# Nanobody variants against a DUF3227 domain-containing protein

Target, a DUF3227 domain-containing protein from unclassified Nitrososphaerota: MRLSKDVDASRDIIASLEKHGFNKVRKGLVSVAIEKALLDIGNGPYDKVVEELHKRYNCYLTDCYEHPEYLKQILEELFGSSHKVIIYAIQKTLKEFSGQEQIARFLQLISK

Starting nanobody, numbered sequentially along the chain: EVQLVESGGGVVQPGRSLRLSCAASGFTVSEDVMHWVRQAPGKGLEWIGNIFANGATFYNPSLKSLVTISRDDSTNTLYLQMNSLRAEDTAIYYCAKGLGFGPDPSGLRKLDYWGKGTLVTVSS

This is the structural model for those sequences.
């Protein structure tokens, strides 16, 4: 009885650790995709988006995985109709990972 | 179709000011990112600065104190105000539309639409 409970608790801890590890990887992938899309158009766009994230939301590019609406709002306000080019560049970089539900959801939310 | 037509160039004495205009058609200037770029004789393209869709401006640090970019949405026109002109400011001045910018030449290649330019000659 006690051993069965200890095994179940250990499995819950391991599942939680694996879930957090996968989230770190997705967070990193999203951050790199955003960074690449902005730096491909210039240091100015990159610096300005990072500045707006910090000023408005006290956060960084890595936080956009959990807050895609922050990124979308800033891109729309700064870049107007052309923000869609940046969205497309992010989608293109993350396309091979879009089989993961969490990446697909991120891409859906920034594309609305 | 997108068209950009610069005007206001000409011969000007050192120390004077000059305002260039860029008349835009086929899109609304406030719905995109607009830029000024120049090319001095025998030199490469030099990005001057931009105005974002929300009206915020960003300048080449080397030119920041000398130039001001603005726009008039009612006439769909972009402006470049240049002050205290010097002989080294002699160049063809272009307006452009697109996402690329900064002193890096690769950013300038990502400007999708360019005007034909207007020549500014700063001469005694």
């Amino acid at each position: 009885m006690r051993l069965s409970k200890d095994v179940d608790a250990s499995r819950d801890i391991i599942a939680s650790l694996e879930k957090h590890g996968f989230n770190k990887v997705r967070k990193g992938l999203v951050s790199v995709a955003i960074e690449k899309a902005l730096l491909d158009i210039g240091n100015g766009p990159y610096d300005k988006v990072v500045e707006e994230l910090h000023k408005r939301y006290n956060c960084y590019l890595t936080d956009c995985y959990e807050h895609p609406e922050y990124l979308k709002q800033i891109l729309e306000e700064l870049f107007g109709s052309s923000h869609k080019v940046i969205i497309y560049a992010i989608q293109k970089t993350l396309k091979e990972f879009s089989g993961q539900e969490q990446i697909a959801r991120f891409l859906q939310l920034i594309s609305k | 179709e997108v068209q950009l037509v610069e005007s206001g160039g000409g011969v000007v004495q050192p120390g004077r000011s000059l305002r260039l205009s860029c008349a835009a058609s086929g899109f609304t200037v406030s719905e995109d990112v607009m830029h000024w770029v120049r090319q001095a004789p025998g030199k490469g393209l030099e990005w001057i600065g931009n105005i974002f869709a929300n009206g915020a401006t960003f300048y080449n640090p080397s030119l920041k104190s000398l130039v001001t970019i603005s726009r008039d949405d009612s006439t769909n026109t972009l402006y470049l105000q240049m002050n205290s002109l010097r002989a080294e400011d002699t160049a063809i001045y272009y307006c452009a539309k697109g996402l690329g910018f900064g002193p890096d030449p690769s950013g300038l290649r990502k400007l999708d639409y360019w005007g034909k330019g207007t020549l500014v000659t700063v001469s005694s």

All structures and binding changes here are computed predictions, not measurements.

## Round 1: Glu31Asp, Phe52Asn, Phe58Ile, Phe101Ser

With the starting nanobody as the template, what happens when Glu31 shortens and three aromatic rings go?

Result: Computed binding goes down, so the template stays. Its Phe52 rests against target Lys48, Leu78 and Phe79, its Phe58 against Gly44, and its Phe101 against Gly44 and Pro45. Losing that packing is a plausible cause, but the variant cannot be placed reliably and no swap is isolated.

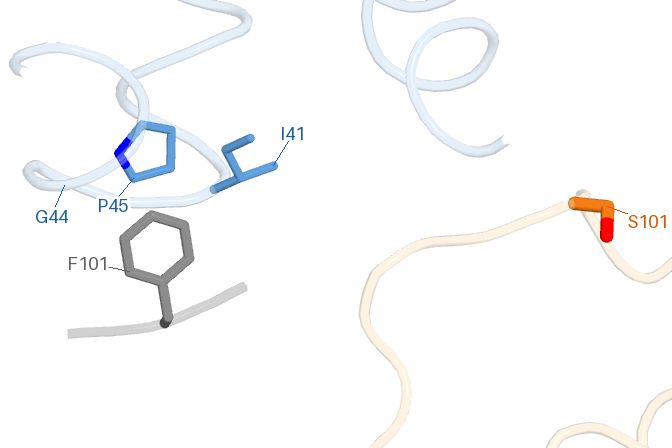
Phe101Ser, overlaid on the template's pose near target Ile41, Gly44 and Pro45, with the old side chain gray, the new one orange and target residues blue. Each close-up shows one of several predicted models, with close polar atoms joined by dashes; a bond that most other predictions lack is treated as absent in the text.

## Round 2: Asn54His, Phe58Gln, Leu99His, Gly107Leu

How does the binder fare with these swaps across CDR2 and CDR3?

Result: They are expected to enhance affinity greatly, and the variant becomes the template. His54 keeps the backbone hydrogen bond to target Glu77 and also reaches Leu78, while Gln58 adds a hydrogen bond to the target's Gly44 backbone. Leu107 brushes target Asp40, Ile41 and Gly42, and the unchanged Phe101 now meets target Phe79. His99, however, retains only target Val85 from leucine's broad, mostly hydrophobic footprint, so the swaps may not all contribute.

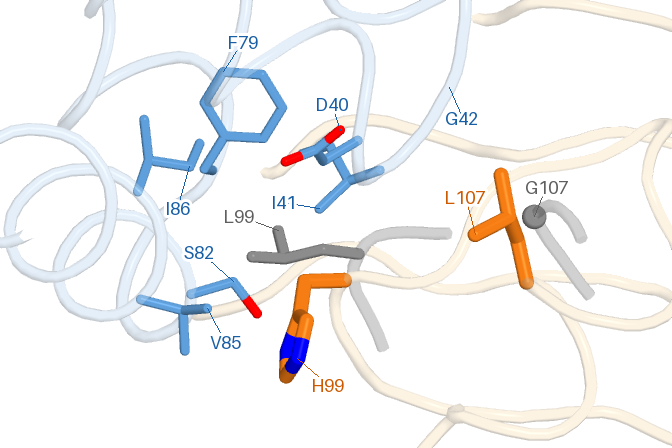
Leu99His and Gly107Leu, with target residues including Ile41, Phe79 and Val85.

## Round 3: Glu31Thr, Phe52Thr, Gly100Ser, Phe101Ile

What do three beta-branched residues and a serine do?

Result: Together they are expected to hurt badly and are dropped. No dependable pose emerges. The template's Phe52 and Phe101 both touch target Phe79, and smaller, branched side chains probably cover that surface poorly, though the other swaps may share the blame.

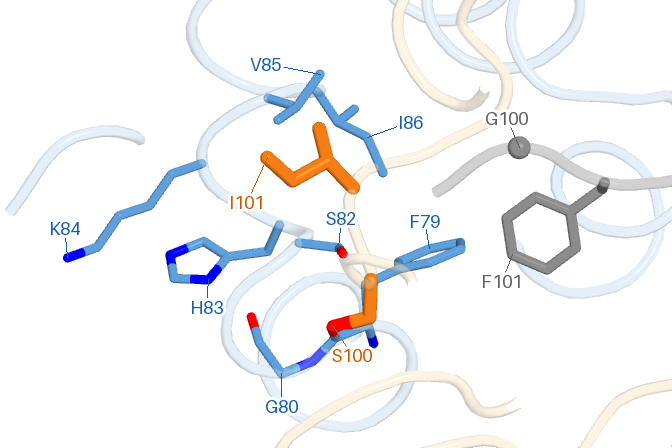
Phe101Ile and Gly100Ser, overlaid on the template's pose, with target residues including Phe79, Ser82 and Val85.

## Round 4: Gly100Leu

What if the binder's Gly100 alone gains a hydrophobic side chain?

Result: Computed binding goes down sharply, and glycine stays. Gly100 only grazes target Ile41, yet the leucine variant has no trustworthy placement. Glycine permits backbone angles that other residues resist, so it may help shape CDR3.

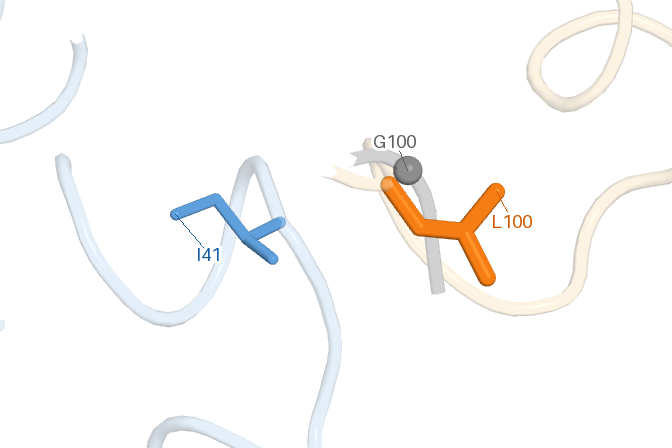
Gly100Leu beside target Ile41.

## Round 5: Asp32Tyr

How does an aromatic ring compare with a short acid in CDR1?

Result: Tyrosine is expected to reduce affinity greatly and is not kept. The binder's Asp32 hydrogen-bonds to both the backbone and side chain of target Ser82. A compact carboxylate suits that job, and a bulky phenol probably cannot match its geometry, although the variant's contacts are uncertain.

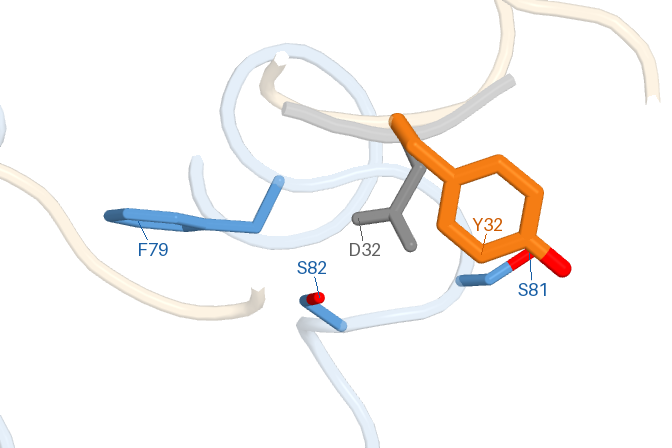
Asp32Tyr, overlaid on the template's pose near target Phe79, Ser81 and Ser82.

## Round 6: His99Val

What follows when valine replaces histidine in CDR3?

Result: The swap is expected to help, and it joins the template. His99 leans only on target Val85, whereas Val99 also contacts Ile41, Phe79 and Ser82. This patch is largely hydrophobic, so a compact nonpolar side chain likely suits it better than a polar ring.

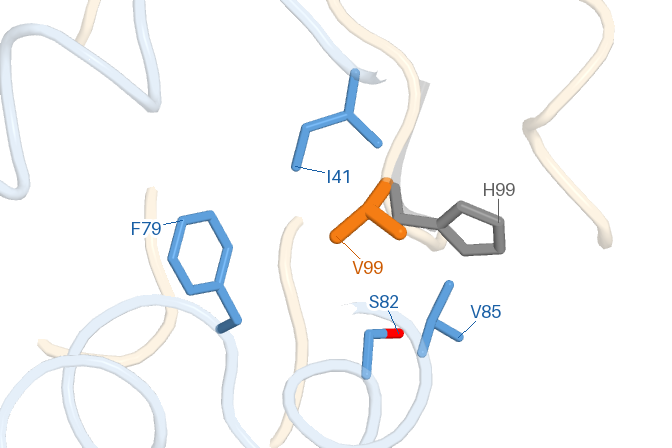
His99Val among target Ile41, Phe79, Ser82 and Val85.

## Round 7: Lys110Tyr

What is the effect of trading the binder's Lys110 for a ring?

Result: Computed binding goes down steeply, so lysine remains. Lys110 lightly touches target Asp40 and Ile41; in the variant, both Tyr110 and Leu107 settle against target Ile41. These added contacts do not explain the loss. One possibility is that a positive charge matters near the target's acidic Asp40.

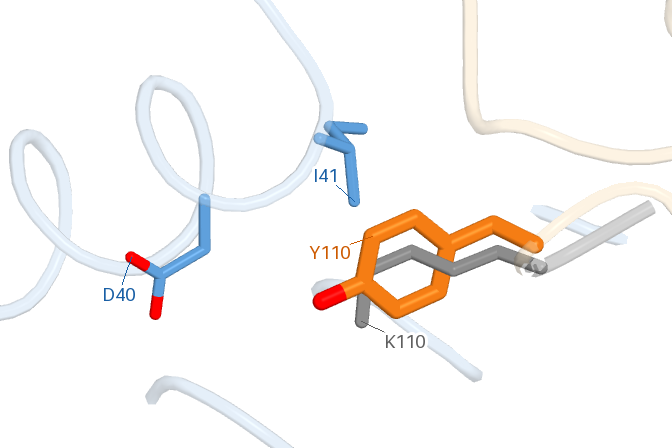
Lys110Tyr near target Asp40 and Ile41.

## Round 8: Val33Ala

What does trimming this CDR1 side chain do?

Result: Alanine is expected to reduce affinity, and valine is retained. Val33 sits against target Phe79, which Ala33 scarcely reaches, and the binder's Val99 also loses its packing with target Ile41. Valine's extra carbons seem to help fill the hydrophobic center of the interface.

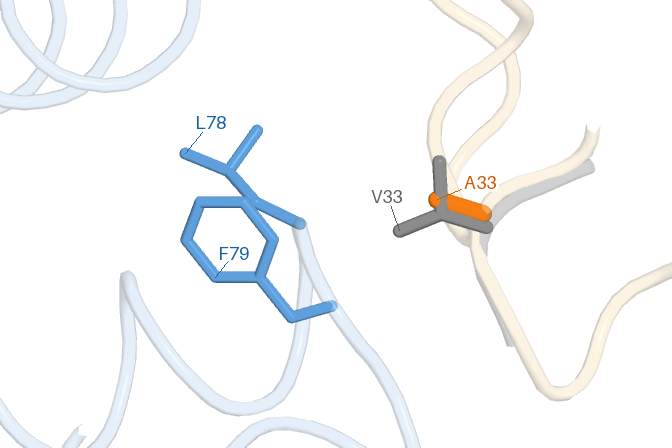
Val33Ala beside target Leu78 and Phe79.

## Round 9: Ala53Arg, Gln58His, Val99Pro, Lys110Tyr

How does Lys110Tyr fare alongside three other swaps?

Result: The set is expected to hurt severely, leaving the template unchanged. The variant lacks a reliable pose. Lys110Tyr is already costly alone, proline might distort the loop where Val99 packs, and arginine might crowd the backbone bond from binder position 53 to target Leu78.

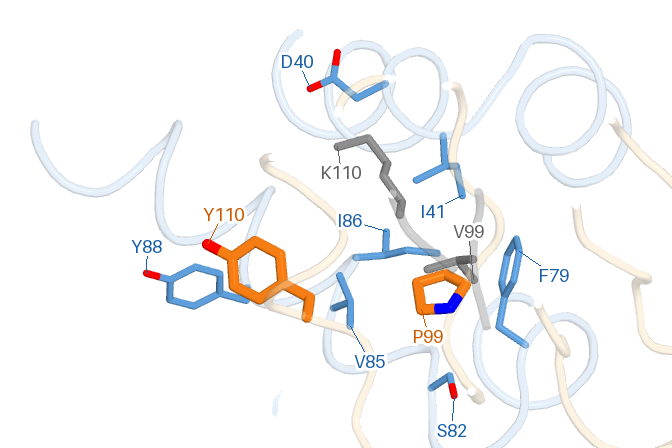
Val99Pro and Lys110Tyr, with target residues including Asp40, Ile41, Phe79 and Val85.

## Round 10: Glu31Asp

Does the length of this CDR1 acid matter?

Result: Computed binding is essentially unchanged, and Glu31 stays. Both residues hydrogen-bond to target Ser81 through their backbone, which probably explains the tolerance. Asp31 adds a side-chain bond to the same serine without evident benefit.

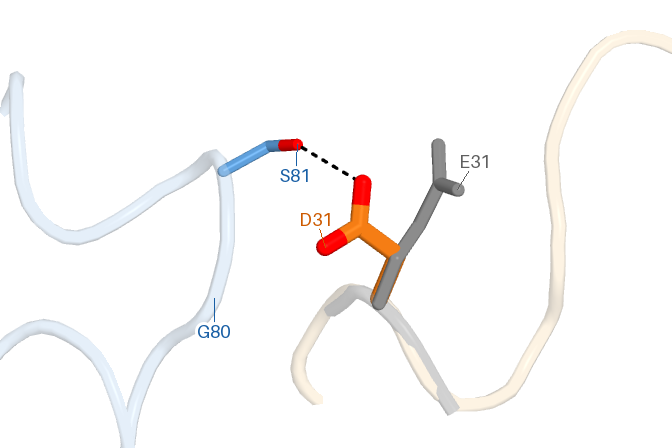
Glu31Asp near target Gly80 and Ser81.

## Round 11: His54Asn

What if binder position 54 returns to asparagine?

Result: Expected affinity holds about level, and the template keeps histidine. His54 bonds backbone to backbone with target Glu77 and lies against Glu77 and Leu78. Asn54 instead makes its backbone bond and packing with target Asp40. That suggests a different modelled pose, so the tie says little about local fit.

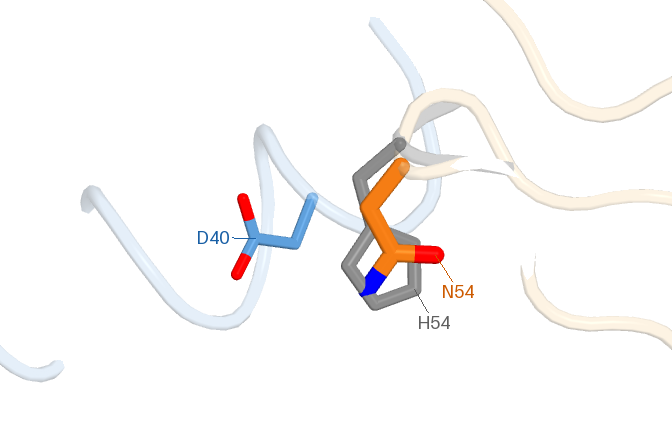
His54Asn near target Asp40, with the template overlaid on the new pose.

## Round 12: Glu31Arg, Phe52Leu, Phe101Trp

What comes of reversing a charge and resizing two hydrophobic residues?

Result: Computed binding goes down a long way, and none of the swaps is kept. Arg31 preserves the backbone-to-backbone bond with target Ser81, but Leu52 loses target Phe79. Trp101 trades packing on target Ile41 for Gly44, while binder Gln58 loses Gly44 and binder Leu107 gains Ile41. Leucine may be too small and tryptophan too large, though their effects cannot be separated from the charge reversal.

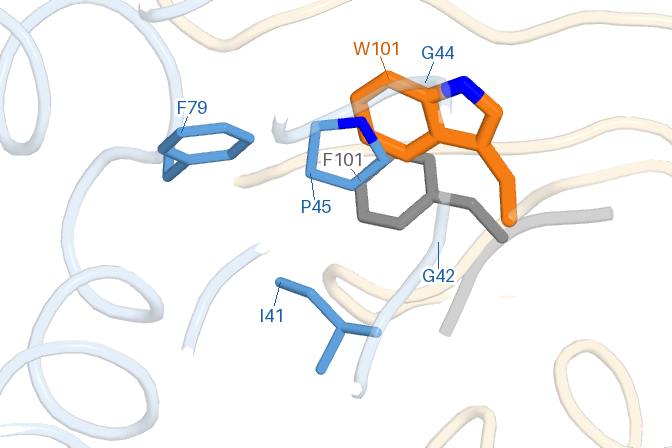
Phe101Trp among target Ile41, Gly42, Gly44, Pro45 and Phe79.

## Round 13: Gln58Glu

How does an acid compare with an amide at binder position 58?

Result: The swap is expected to make little difference and is not adopted. Gln58 packs against target Gly44 and hydrogen-bonds to its backbone, whereas Glu58 merely skims it. Those contacts appear dispensable.

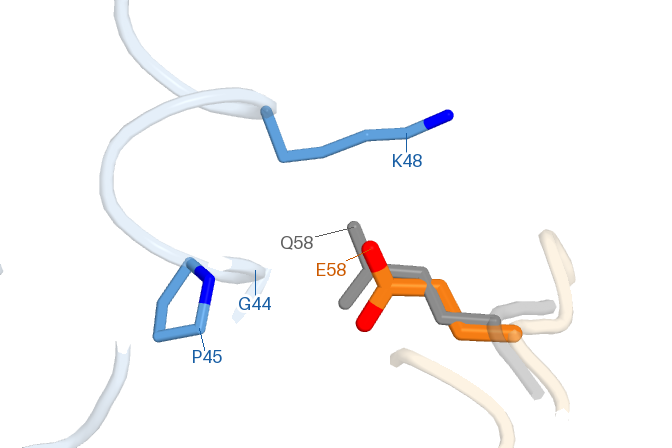
Gln58Glu near target Gly44, Pro45 and Lys48.

## Round 14: Ala53Leu, Gly98Gln, Val99Leu, Leu107Lys

What happens with longer side chains at these four binder positions?

Result: They are expected to reduce affinity substantially, so the template stands. Its Ala53 bonds to the backbone of target Leu78, Gly98 grazes target Ser82, and Val99 and Leu107 lie by target Ile41. Extra bulk may crowd these sites, but without a credible pose the cause stays open.

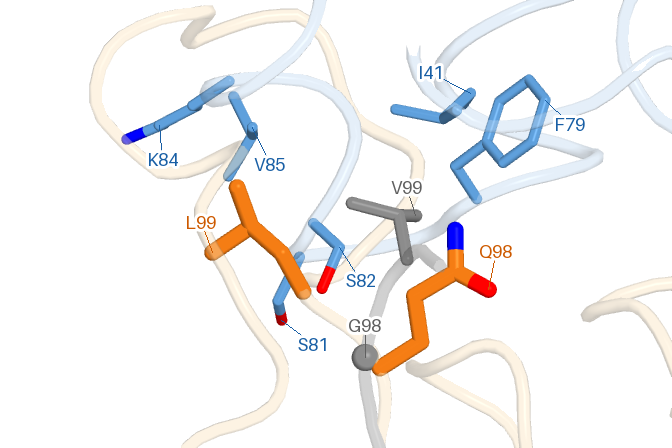
Val99Leu and Gly98Gln, overlaid on the template's pose, with target residues including Ile41, Phe79, Ser82 and Val85.

## Round 15: Ala53Val, Gln58Val, Gly100Met

How does the binder respond to more hydrophobic residues here?

Result: Computed binding goes down markedly, and the variant, whose placement is unresolved, is set aside. Losing Gly100 is a likely contributor, given round 4. Valine could also disturb the backbone bond between binder position 53 and target Leu78.

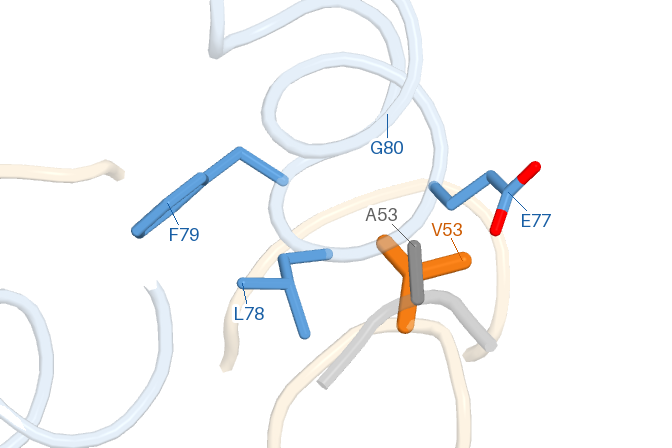
Ala53Val beside target Glu77, Leu78, Phe79 and Gly80.

## Round 16: Phe52Tyr, His54Asn, Gln58Gly

What if CDR2 gains a hydroxyl while two of its residues shrink?

Result: Computed binding goes up, and all three swaps enter the template. Tyr52 keeps phenylalanine's contacts with target Lys48, Leu78 and Phe79. Asn54 holds the backbone bond to target Glu77 without histidine's packing, and Gly58 makes no lasting contact. The contacts do not account for the gain. Tyrosine is a candidate, since His54Asn alone is neutral, but Gly58 could equally matter.

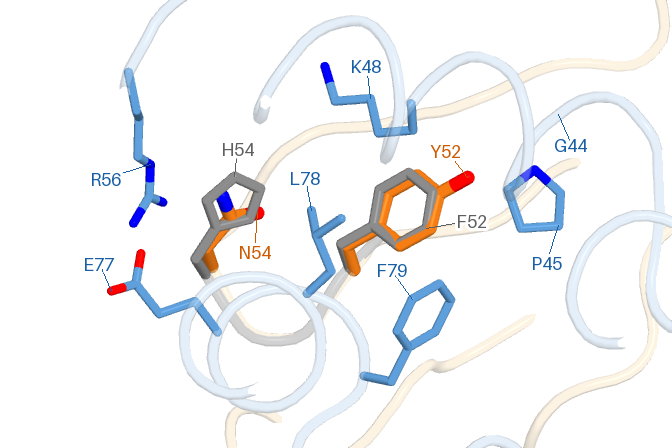
Phe52Tyr and His54Asn, with target residues including Lys48, Glu77, Leu78 and Phe79.

## Round 17: Glu31Ser, Asp32Ser, Tyr52Phe, Gly100Arg

What do two serines, an arginine and a return to Phe52 bring?

Result: The combination is expected to hurt greatly and is discarded. Ser31 keeps a backbone bond to target Ser81, and Phe52 packs as tyrosine does. Ser32 loses the hydrogen bond to target Ser82, while Arg100 presses against target Ile41. Rounds 4 and 5 point to positions 100 and 32 as the likeliest causes.

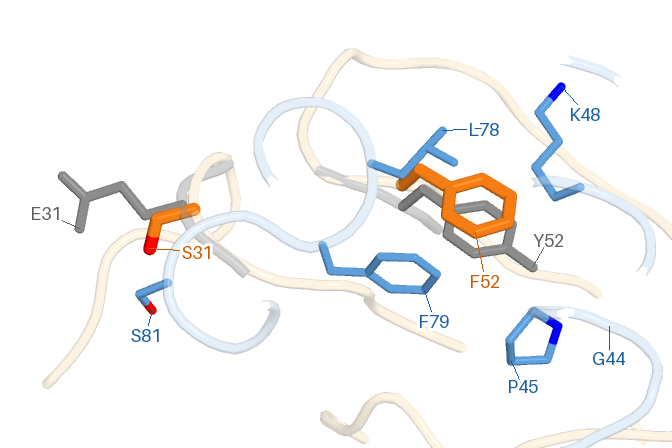
Tyr52Phe and Glu31Ser, with target residues including Lys48, Leu78, Phe79 and Ser81.

## What does this target want from a binder?

The best design comes from round 16, with predicted binding far above that of the start. It carries Phe52Tyr, Phe58Gly, Leu99Val and Gly107Leu.

Final sequence: EVQLVESGGGVVQPGRSLRLSCAASGFTVSEDVMHWVRQAPGKGLEWIGNIYANGATGYNPSLKSLVTISRDDSTNTLYLQMNSLRAEDTAIYYCAKGVGFGPDPSLLRKLDYWGKGTLVTVSS

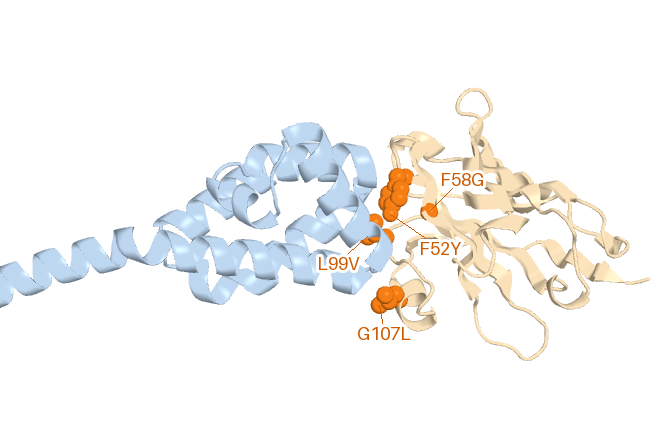
The whole final complex, with the target pale blue, the binder pale orange and side chains that differ from the start as orange spheres.

The predictions favor a hydrophobic cluster around target Phe79: valines at binder positions 33 and 99, an aromatic ring at 52 (tyrosine in the best design) and phenylalanine at 101. The binder's Val99, Phe101 and Leu107 also cover target Ile41.

Around that cluster, they favor a short acid at binder position 32 to hydrogen-bond with target Ser82. Backbone bonds join binder positions 31, 53, 54 and 101 to target Ser81, Leu78, Glu77 and Ile41, respectively. Binder positions 31, 54 and 58 tolerate some variation.

The predictions argue against replacing the binder's Gly100, shrinking Val33, or putting histidine at 99 or tyrosine at 32 or 110. Larger residues at 53, nonaromatic ones at 52 and replacements for Phe101 also fare poorly, though they appear only alongside other swaps.